# Side-chain swaps in a minibinder against an Acidobacteriota S4 domain protein

Target, an RNA-binding S4 domain-containing protein from an Acidobacteriota bacterium (possibly a single domain of it): MRLDLYLKNTRLVKRRSSAKAAVLDGAVLVNGHPGKPGKEVRAGDLLLILEEDGAPVLIRVLREALRPVPKGKEGEFFAVEGGEK

Starting minibinder, 72 residues: HLSPAAKRLIDELMGIMRRVLEANRKGEEERKLAALQEFVRAFQRLAGFDKEERKGMFKETLRLMPEIAAQQ

Backbone model:
Amino acid sequence: MRLDLYLKNTRLVKRRSSAKAAVLDGAVLVNGHPGKPGKEVRAGDLLLILEEDGAPVLIRVLREALRPVPKGKEGEFFAVEGGEK
Amino acid sequence: HLSPAAKRLIDELMGIMRRVLEANRKGEEERKLAALQEFVRAFQRLAGFDKEERKGMFKETLRLMPEIAAQQ
């Protein structure tokens, strides 16, 4: 699924005008490479996200998020592997 | 102007990210995870810099790595 849609639906990017803008700004790495909004993300991928405050968070993709993730269910879609969300 | 401390941290971050990229290329999943966790810990030592400085050091680390530029 698209990187920008995944970030939007999981709310891993909260305060930017869009998840697409965060990716285009270079704030999101996919397996160590800077992402593009249409980059395909899969279960097992590692995303490094630089938050608006400059804090890093590292997450593992667990499953696709084709719809906005219900609050309290985020752990079914990603796991935090470093930093804090 | 980057301080000597900032330059040392950028050099360290570059070294870590090279290991991430090598592990990713080779399909070494556990090494990739460990190196990315190491990157996060090393980057957290930048907490003494303001947020714009931390963002700039992140971008500079990636800009200085030809492996990333070559992978458009």

All complexes were modeled, and all binding outcomes were predicted from those models rather than measured.

The site centered on the target's strand residues Leu29, Leu46, Leu48 and Leu58, which formed a hydrophobic surface with the loop residues Leu50 and Pro56. Polar target residues, including Asp25, Asn31, His33, Asp53 and Glu81, also took part. The binder laid helix 2 across much of the hydrophobic surface, while helix 1 met the target's Gly32 and His33, and helix 3 reached from the target's Asp53 to its Pro34. Each variant was made from and compared with the reference, the best design up to that point.

## 1. Gln71Arg

The Gln71Arg variant was predicted to bind about as well as the starting design. In helix 3 of the binder, glutamine had rested against the target's His33, and arginine did the same. The positive charge brought no new interaction, and the starting design remained the reference.

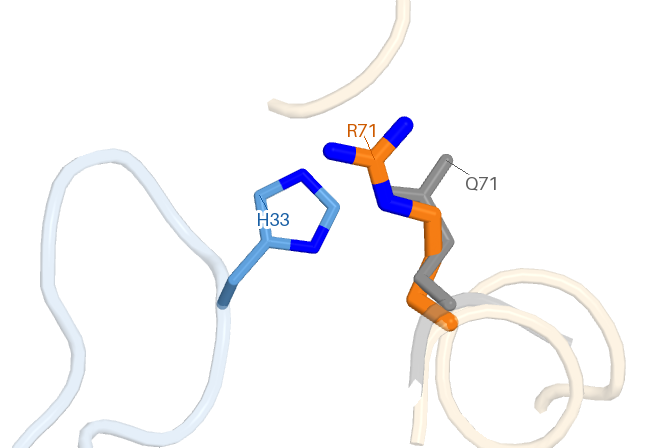
Gln71Arg beside the target's His33, with the old side chain in gray, the new one in orange and the target residue in blue. In every panel, a dashed line is a polar contact in that particular model; the discussion ignores those that don't recur across predictions.

## 2. Asp11Ala/Gln71Glu

The Asp11Ala/Gln71Glu variant gained predicted affinity for the target. The binder's Glu71 stayed against the target's His33 and added a hydrogen bond to it, a pairing that suits a carboxylate and an imidazole ring. Position 11, in helix 1, had no lasting contact with the target as either residue. The new bond was a plausible source of the gain, but the swaps were not tested separately. Both were carried forward in the new reference.

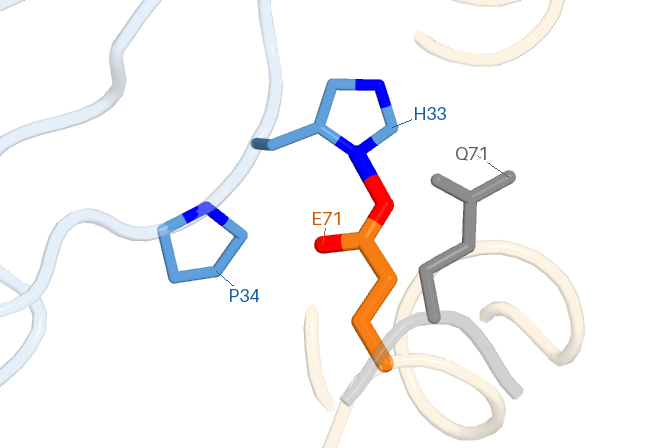
Gln71Glu with the target's His33 and Pro34.

## 3. Leu21Ala/Gln72Pro

With Leu21Ala/Gln72Pro in place, the target was predicted to be engaged far less well than by the reference. Leu21, in helix 1, had covered the target's Gly32 and His33, whereas alanine made no consistent contact. The binder's terminal residue only grazed the target, at Pro34 before and His33 after. Among other rearrangements, the binder's Met17 left the target's Leu29, and its Lys32 lost a hydrogen bond to the target's Asn31. Lost bulk at position 21 seemed the likelier cause, although the proline may have contributed.

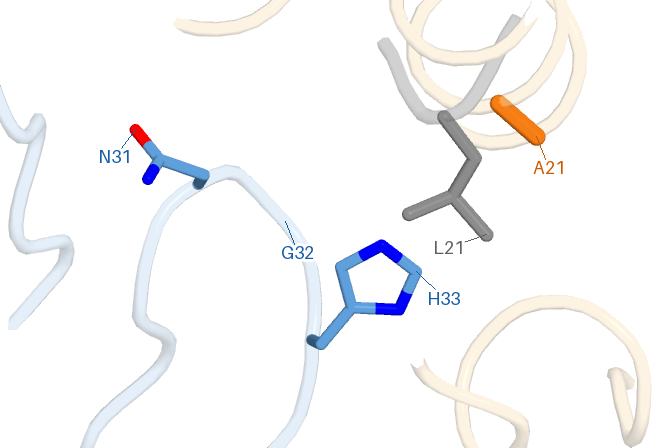
Leu21Ala with the target's Asn31, Gly32 and His33.

## 4. Gln44Arg

Where Gln44Arg was made, the binder's computed affinity was essentially preserved. Both side chains at this helix 2 position lay against the target's Pro56, probably through their methylene groups, which would make the polar tip unimportant. The swap was not retained.

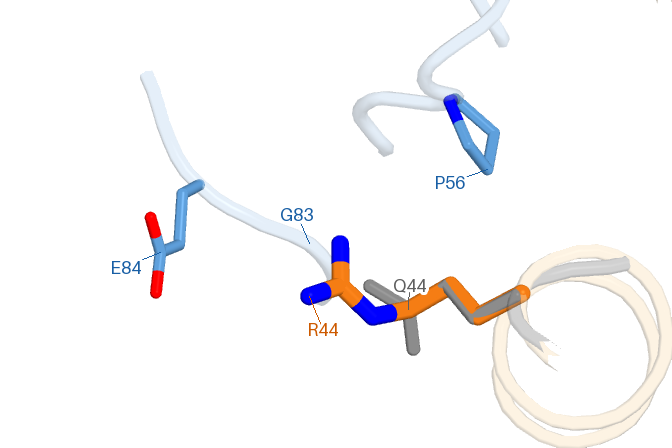
Gln44Arg with the target's Pro56, Gly83 and Glu84.

## 5. Leu62Val

The Leu62Val variant was a weaker predicted binder than the reference. Valine kept this helix 3 position in contact with the target's Leu29 and also met Pro34, while the binder's Phe58 gained contacts with the target's Ala27 and Leu48. However, the binder's Val40 came away from the target's Pro56, and Glu71 lost its hydrogen bond to the target's His33. Valine is shorter and less suited to a helix than leucine, so it may have altered how the helices sat on the site.

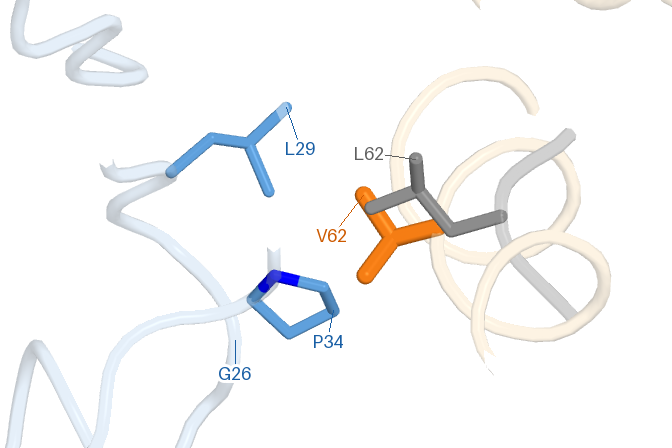
Leu62Val with the target's Gly26, Leu29 and Pro34.

## 6. Leu36Thr/Phe58Leu

The Leu36Thr/Phe58Leu variant suffered a large loss of predicted affinity. Leu36, in helix 2, had packed against the target's Leu46 and Leu58, but threonine merely brushed Leu48. The binder's Phe58, in helix 3, had spanned the target's Leu29 and Leu50, and its replacement found no stable partner. The binder shifted on the site, and its Lys51 and Arg54 lost their contacts with the target's Asp53. Both swaps removed nonpolar bulk facing the target's leucines, which probably explained the loss, though their separate shares were unknown.

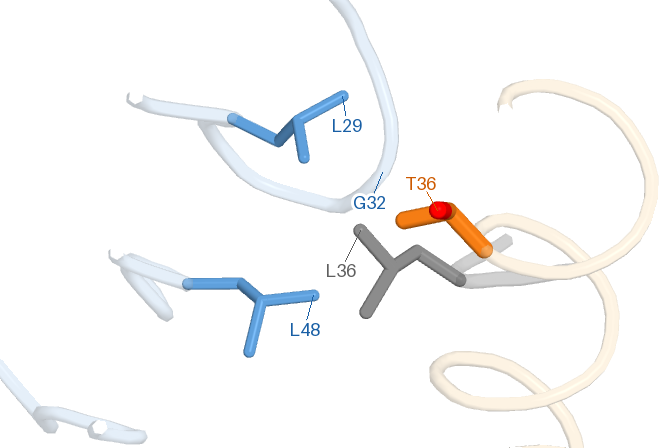
Leu36Thr with the target's Leu29, Gly32 and Leu48, the old binder superposed on the new pose.

## 7. Asn24Gln

With Asn24Gln in place, the target was engaged about as well as by the reference in the model. Asn24, in helix 1 of the reference, touched the target's Asn31. Glutamine, which carries the same amide on a slightly longer chain, maintained that contact. The reference was unchanged.

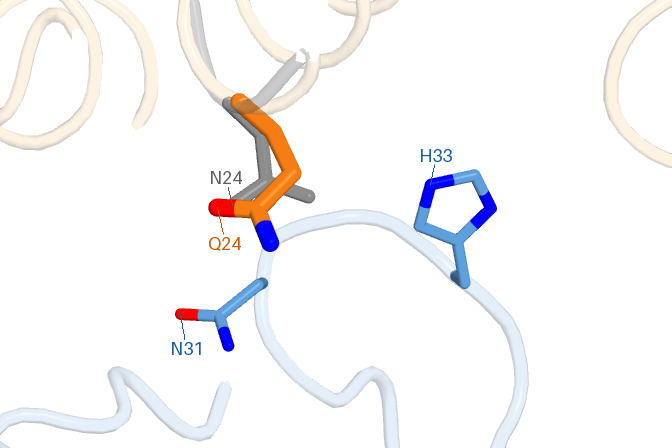
Asn24Gln with the target's Asn31 and His33.

## 8. Asn24Ser

Where Asn24Ser was made, predicted affinity fell. Serine scarcely reached the target's Asn31, against which asparagine had rested. The side chain was still polar but apparently too short to fill the space beside this target loop, and the swap was dropped.

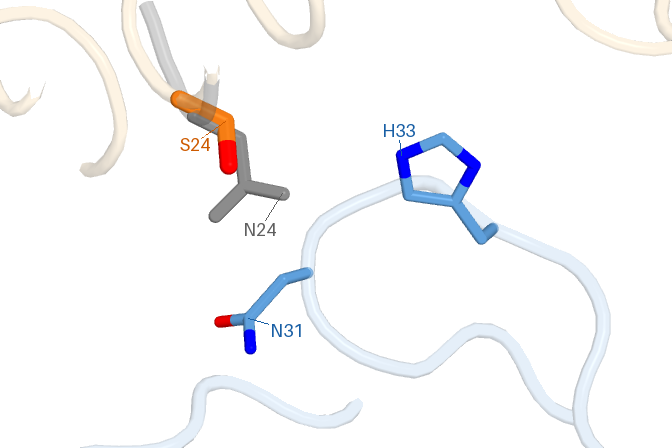
Asn24Ser with the target's Asn31 and His33.

## 9. Leu33Glu

The Leu33Glu variant was predicted to be a far weaker binder than the reference. Leu33, in helix 2, had lain against the target's Leu46 and Glu81. The variant could not be placed reliably on the target, so its contacts were unknown. In the earlier pose, a carboxylate here would have faced both a nonpolar side chain and another negative charge, a likely reason for the loss.

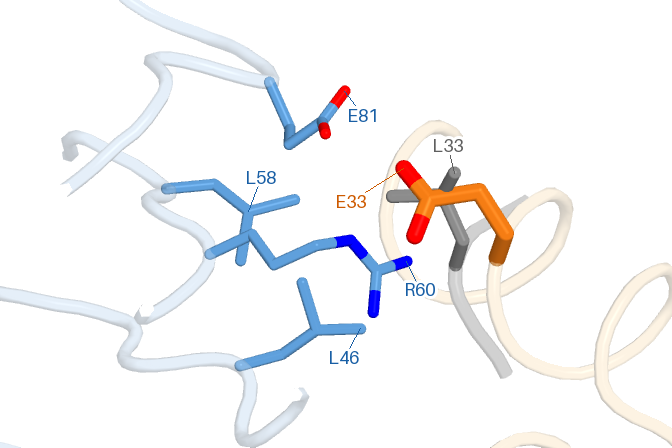
Leu33Glu with the target's Leu46, Leu58, Arg60 and Glu81, the variant superposed on the earlier design's pose.

## 10. Asn24Phe

The Asn24Phe variant lost a great deal of computed affinity. Phenylalanine kept the contact with the target's Asn31 and extended to Leu46. The binder's Lys32 lost its packing against those same residues, along with its hydrogen bond to Asn31. The ring therefore appeared to displace the lysine without being able to replace its polar interaction.

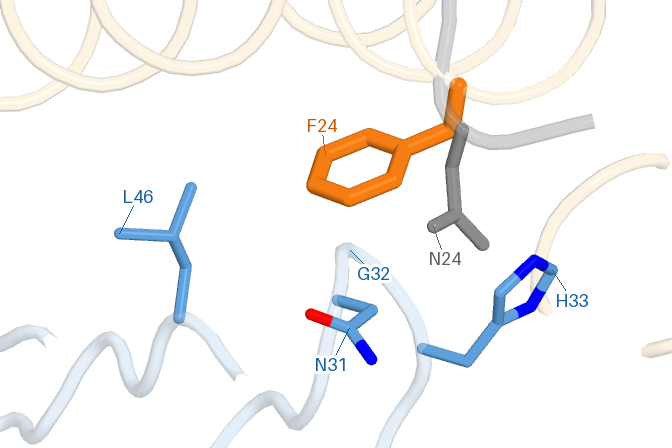
Asn24Phe with the target's Asn31, Gly32, His33 and Leu46.

## 11. Leu21Asp

With Leu21Asp in place, predicted binding was poorer than that of the reference. Aspartate formed a hydrogen bond to the target's His33 but gave up leucine's packing against Gly32 and His33. The backbone of the binder's Ile68 also bonded to His33, while the binder's Met17, Asn24 and Ile68 parted from the target's Leu29, Asn31 and Pro34, respectively. The new hydrogen bonds seemingly did not repay the lost packing.

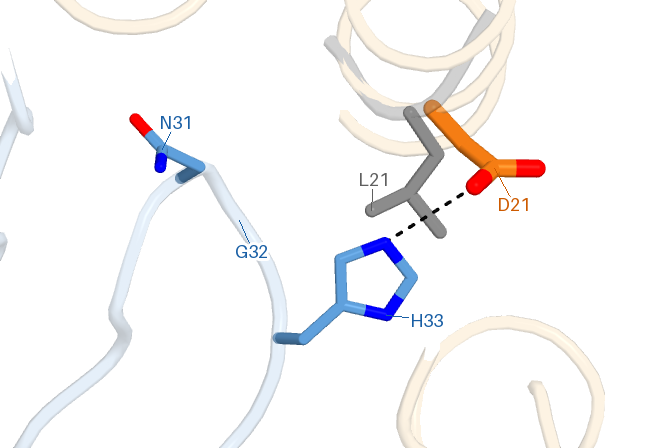
Leu21Asp with the target's Asn31, Gly32 and His33.

## 12. Lys32Phe/Leu62Ile

Where Lys32Phe/Leu62Ile was introduced, modeled affinity declined. Phe32, in helix 2, still touched the target's Asn31 and Leu46 but could not supply lysine's hydrogen bond to Asn31. Ile62, like valine before it, contacted the target's Leu29 and added Pro34. A salt bridge also appeared between the binder's Glu29 and the target's Arg60. The missing hydrogen bond, the β-branched residue in helix 3 or both could have caused the decline.

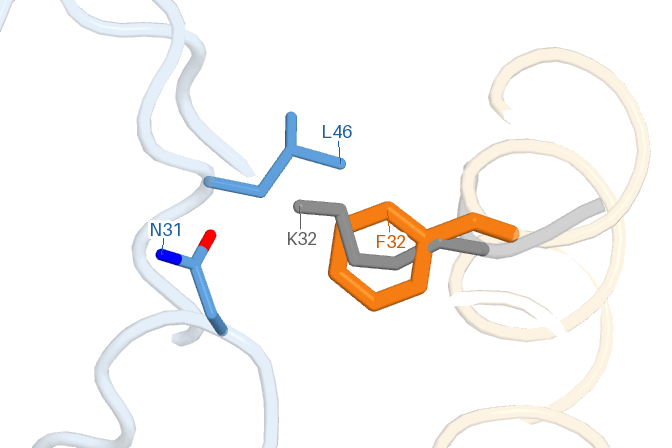
Lys32Phe with the target's Asn31 and Leu46.

## 13. Lys59His

The Lys59His variant was little different from the reference in predicted binding. Lys59, in helix 3, had formed a salt bridge with the target's Asp25, whereas histidine leaned on the neighboring Gly26. Either the bridge contributed little, as is common for ion pairs near solvent, or the new contact offset its loss. The swap was not kept.

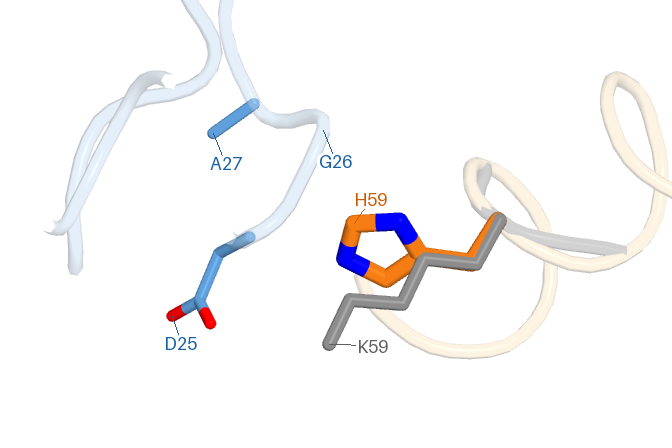
Lys59His with the target's Asp25, Gly26 and Ala27.

## 14. Leu21Gln/Gln37Tyr

The Leu21Gln/Gln37Tyr variant kept roughly the predicted affinity of the reference and did not replace it. Unlike alanine or aspartate, the binder's Gln21 preserved the packing against the target's Gly32 and His33, and it added a hydrogen bond to the Gly32 backbone. In helix 2, Gln37 had bonded to the backbone of the target's Glu81; tyrosine also bonded to Glu81 and lay against it, Leu58 and Gly82.

The binder moved on the site, its Arg54 trading a backbone hydrogen bond for a salt bridge with the target's Asp53, while its Gln44 and Lys51 lost contacts. Gains and losses may have canceled, and neither swap could be judged alone.

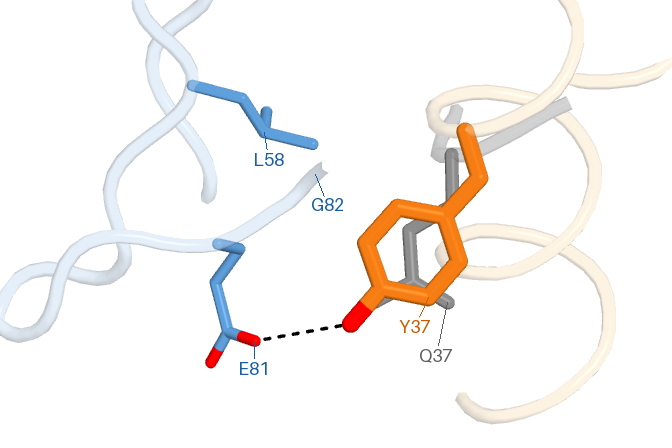
Gln37Tyr with the target's Leu58, Glu81 and Gly82.

## 15. Leu33Val

With Leu33Val in place, the target was predicted to be held about as well as by the reference. Valine retained the contact with the target's Leu46 but no longer reached Glu81. Set beside the glutamate variant, this suggested that nonpolar contact with Leu46 mattered more than side-chain length. Leucine stayed in the reference.

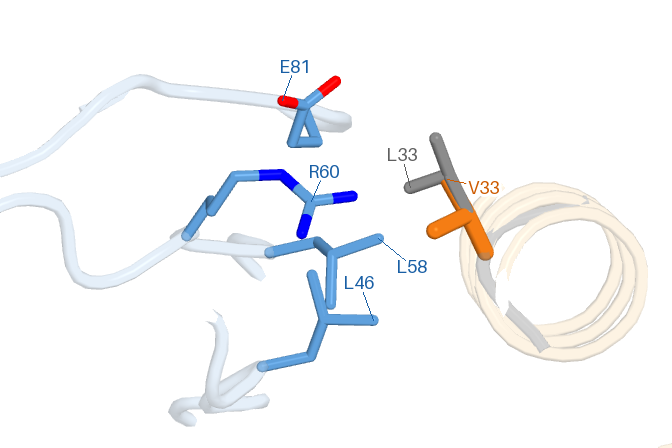
Leu33Val with the target's Leu46, Leu58, Arg60 and Glu81.

## 16. Gln37Arg

Where Gln37Arg was made, computed affinity held about level. Arginine kept the hydrogen bond to the backbone of the target's Glu81 and added a salt bridge to its side chain. The cost of desolvating and ordering these flexible groups may have offset their attraction. The swap was not carried forward.

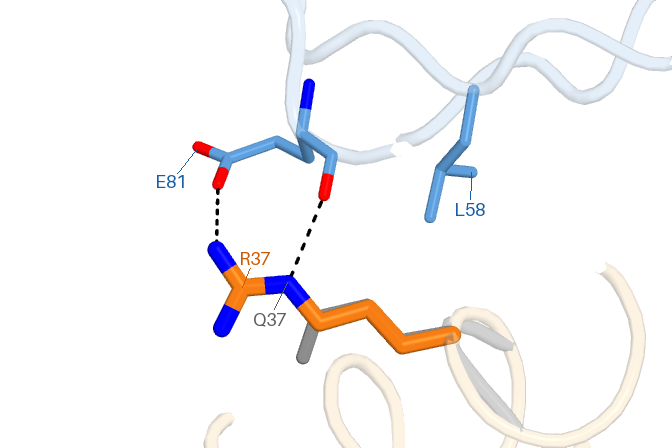
Gln37Arg with the target's Leu58 and Glu81.

## 17. Asp50Glu

The Asp50Glu variant was a stronger predicted binder than the reference and replaced it. Position 50, in the loop between helices 2 and 3, made no sustained contact with the target before or after. Elsewhere, the binder's Leu36, Phe39 and Val40 gained packing against the target's Leu48, Leu50 and Leu58, respectively. The binder's Asn24 left the target's Asn31, its Lys51 left the target's Asp53, and its Arg54 lost the hydrogen bond to the Asp53 backbone. Direct contacts did not explain the gain, but the altered loop may have let helix 2 settle more closely onto the leucines.

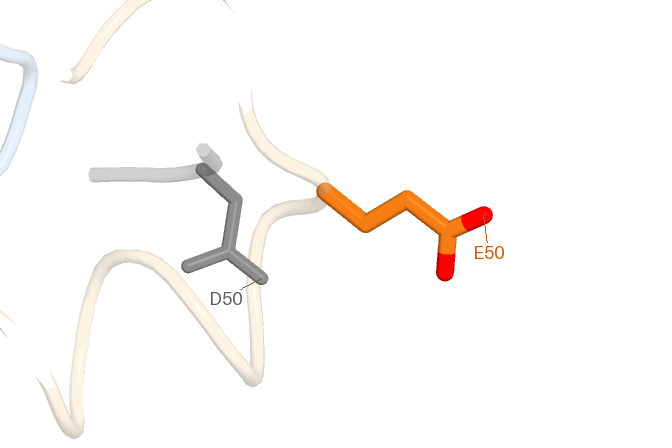
Asp50Glu, with no target residue near enough to be drawn.

## The final design

The best design, Asp11Ala/Asp50Glu/Gln71Glu, had this sequence: HLSPAAKRLIAELMGIMRRVLEANRKGEEERKLAALQEFVRAFQRLAGFEKEERKGMFKETLRLMPEIAAEQ

It was predicted to bind far better than the starting design, and its interface was modeled with confidence. None of the swapped residues made a steady target contact in this complex, including Glu71, which had earlier bonded to the target's His33. Their benefit may thus have been partly indirect. The binder's Leu62 now lay against the target's Gly26 and Ala27, while its Met65 and Pro66 covered the target's Leu29 and Pro34.

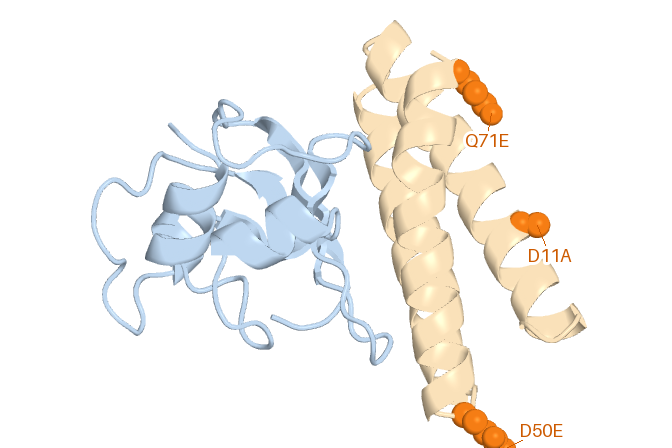
The whole final complex, with the target in pale blue, the binder in pale orange and the side chains that differ from the start as orange spheres.

## What this target wants from a binder

The predictions favored hydrophobic coverage of the target's leucine-rich surface, supplied by the binder's Leu33, Leu36, Phe39, Val40 and Phe43 in helix 2, flanked by its Met17 and Phe58. Position 33 accepted valine but not glutamate, and shrinking positions 36 and 58 together was very costly. At position 62, leucine was preferred to valine, and isoleucine appeared only in a double swap with weaker predicted binding.

Beside the target's Asn31, Gly32 and His33, the models favored a binder side chain at position 21 long enough to pack, an amide rather than serine or phenylalanine at 24, and lysine at 32. Every variant seen to lose that lysine's hydrogen bond had lower predicted affinity, although other contacts changed too.

Binder positions 37, 44, 59 and 71 tolerated other polar residues, and adding or removing a salt bridge at 37 or 59 made little computed difference. Overall, the predictions favored keeping Glu50 and the Ala11/Glu71 pair, and avoiding swaps that gave up hydrophobic packing for a polar contact.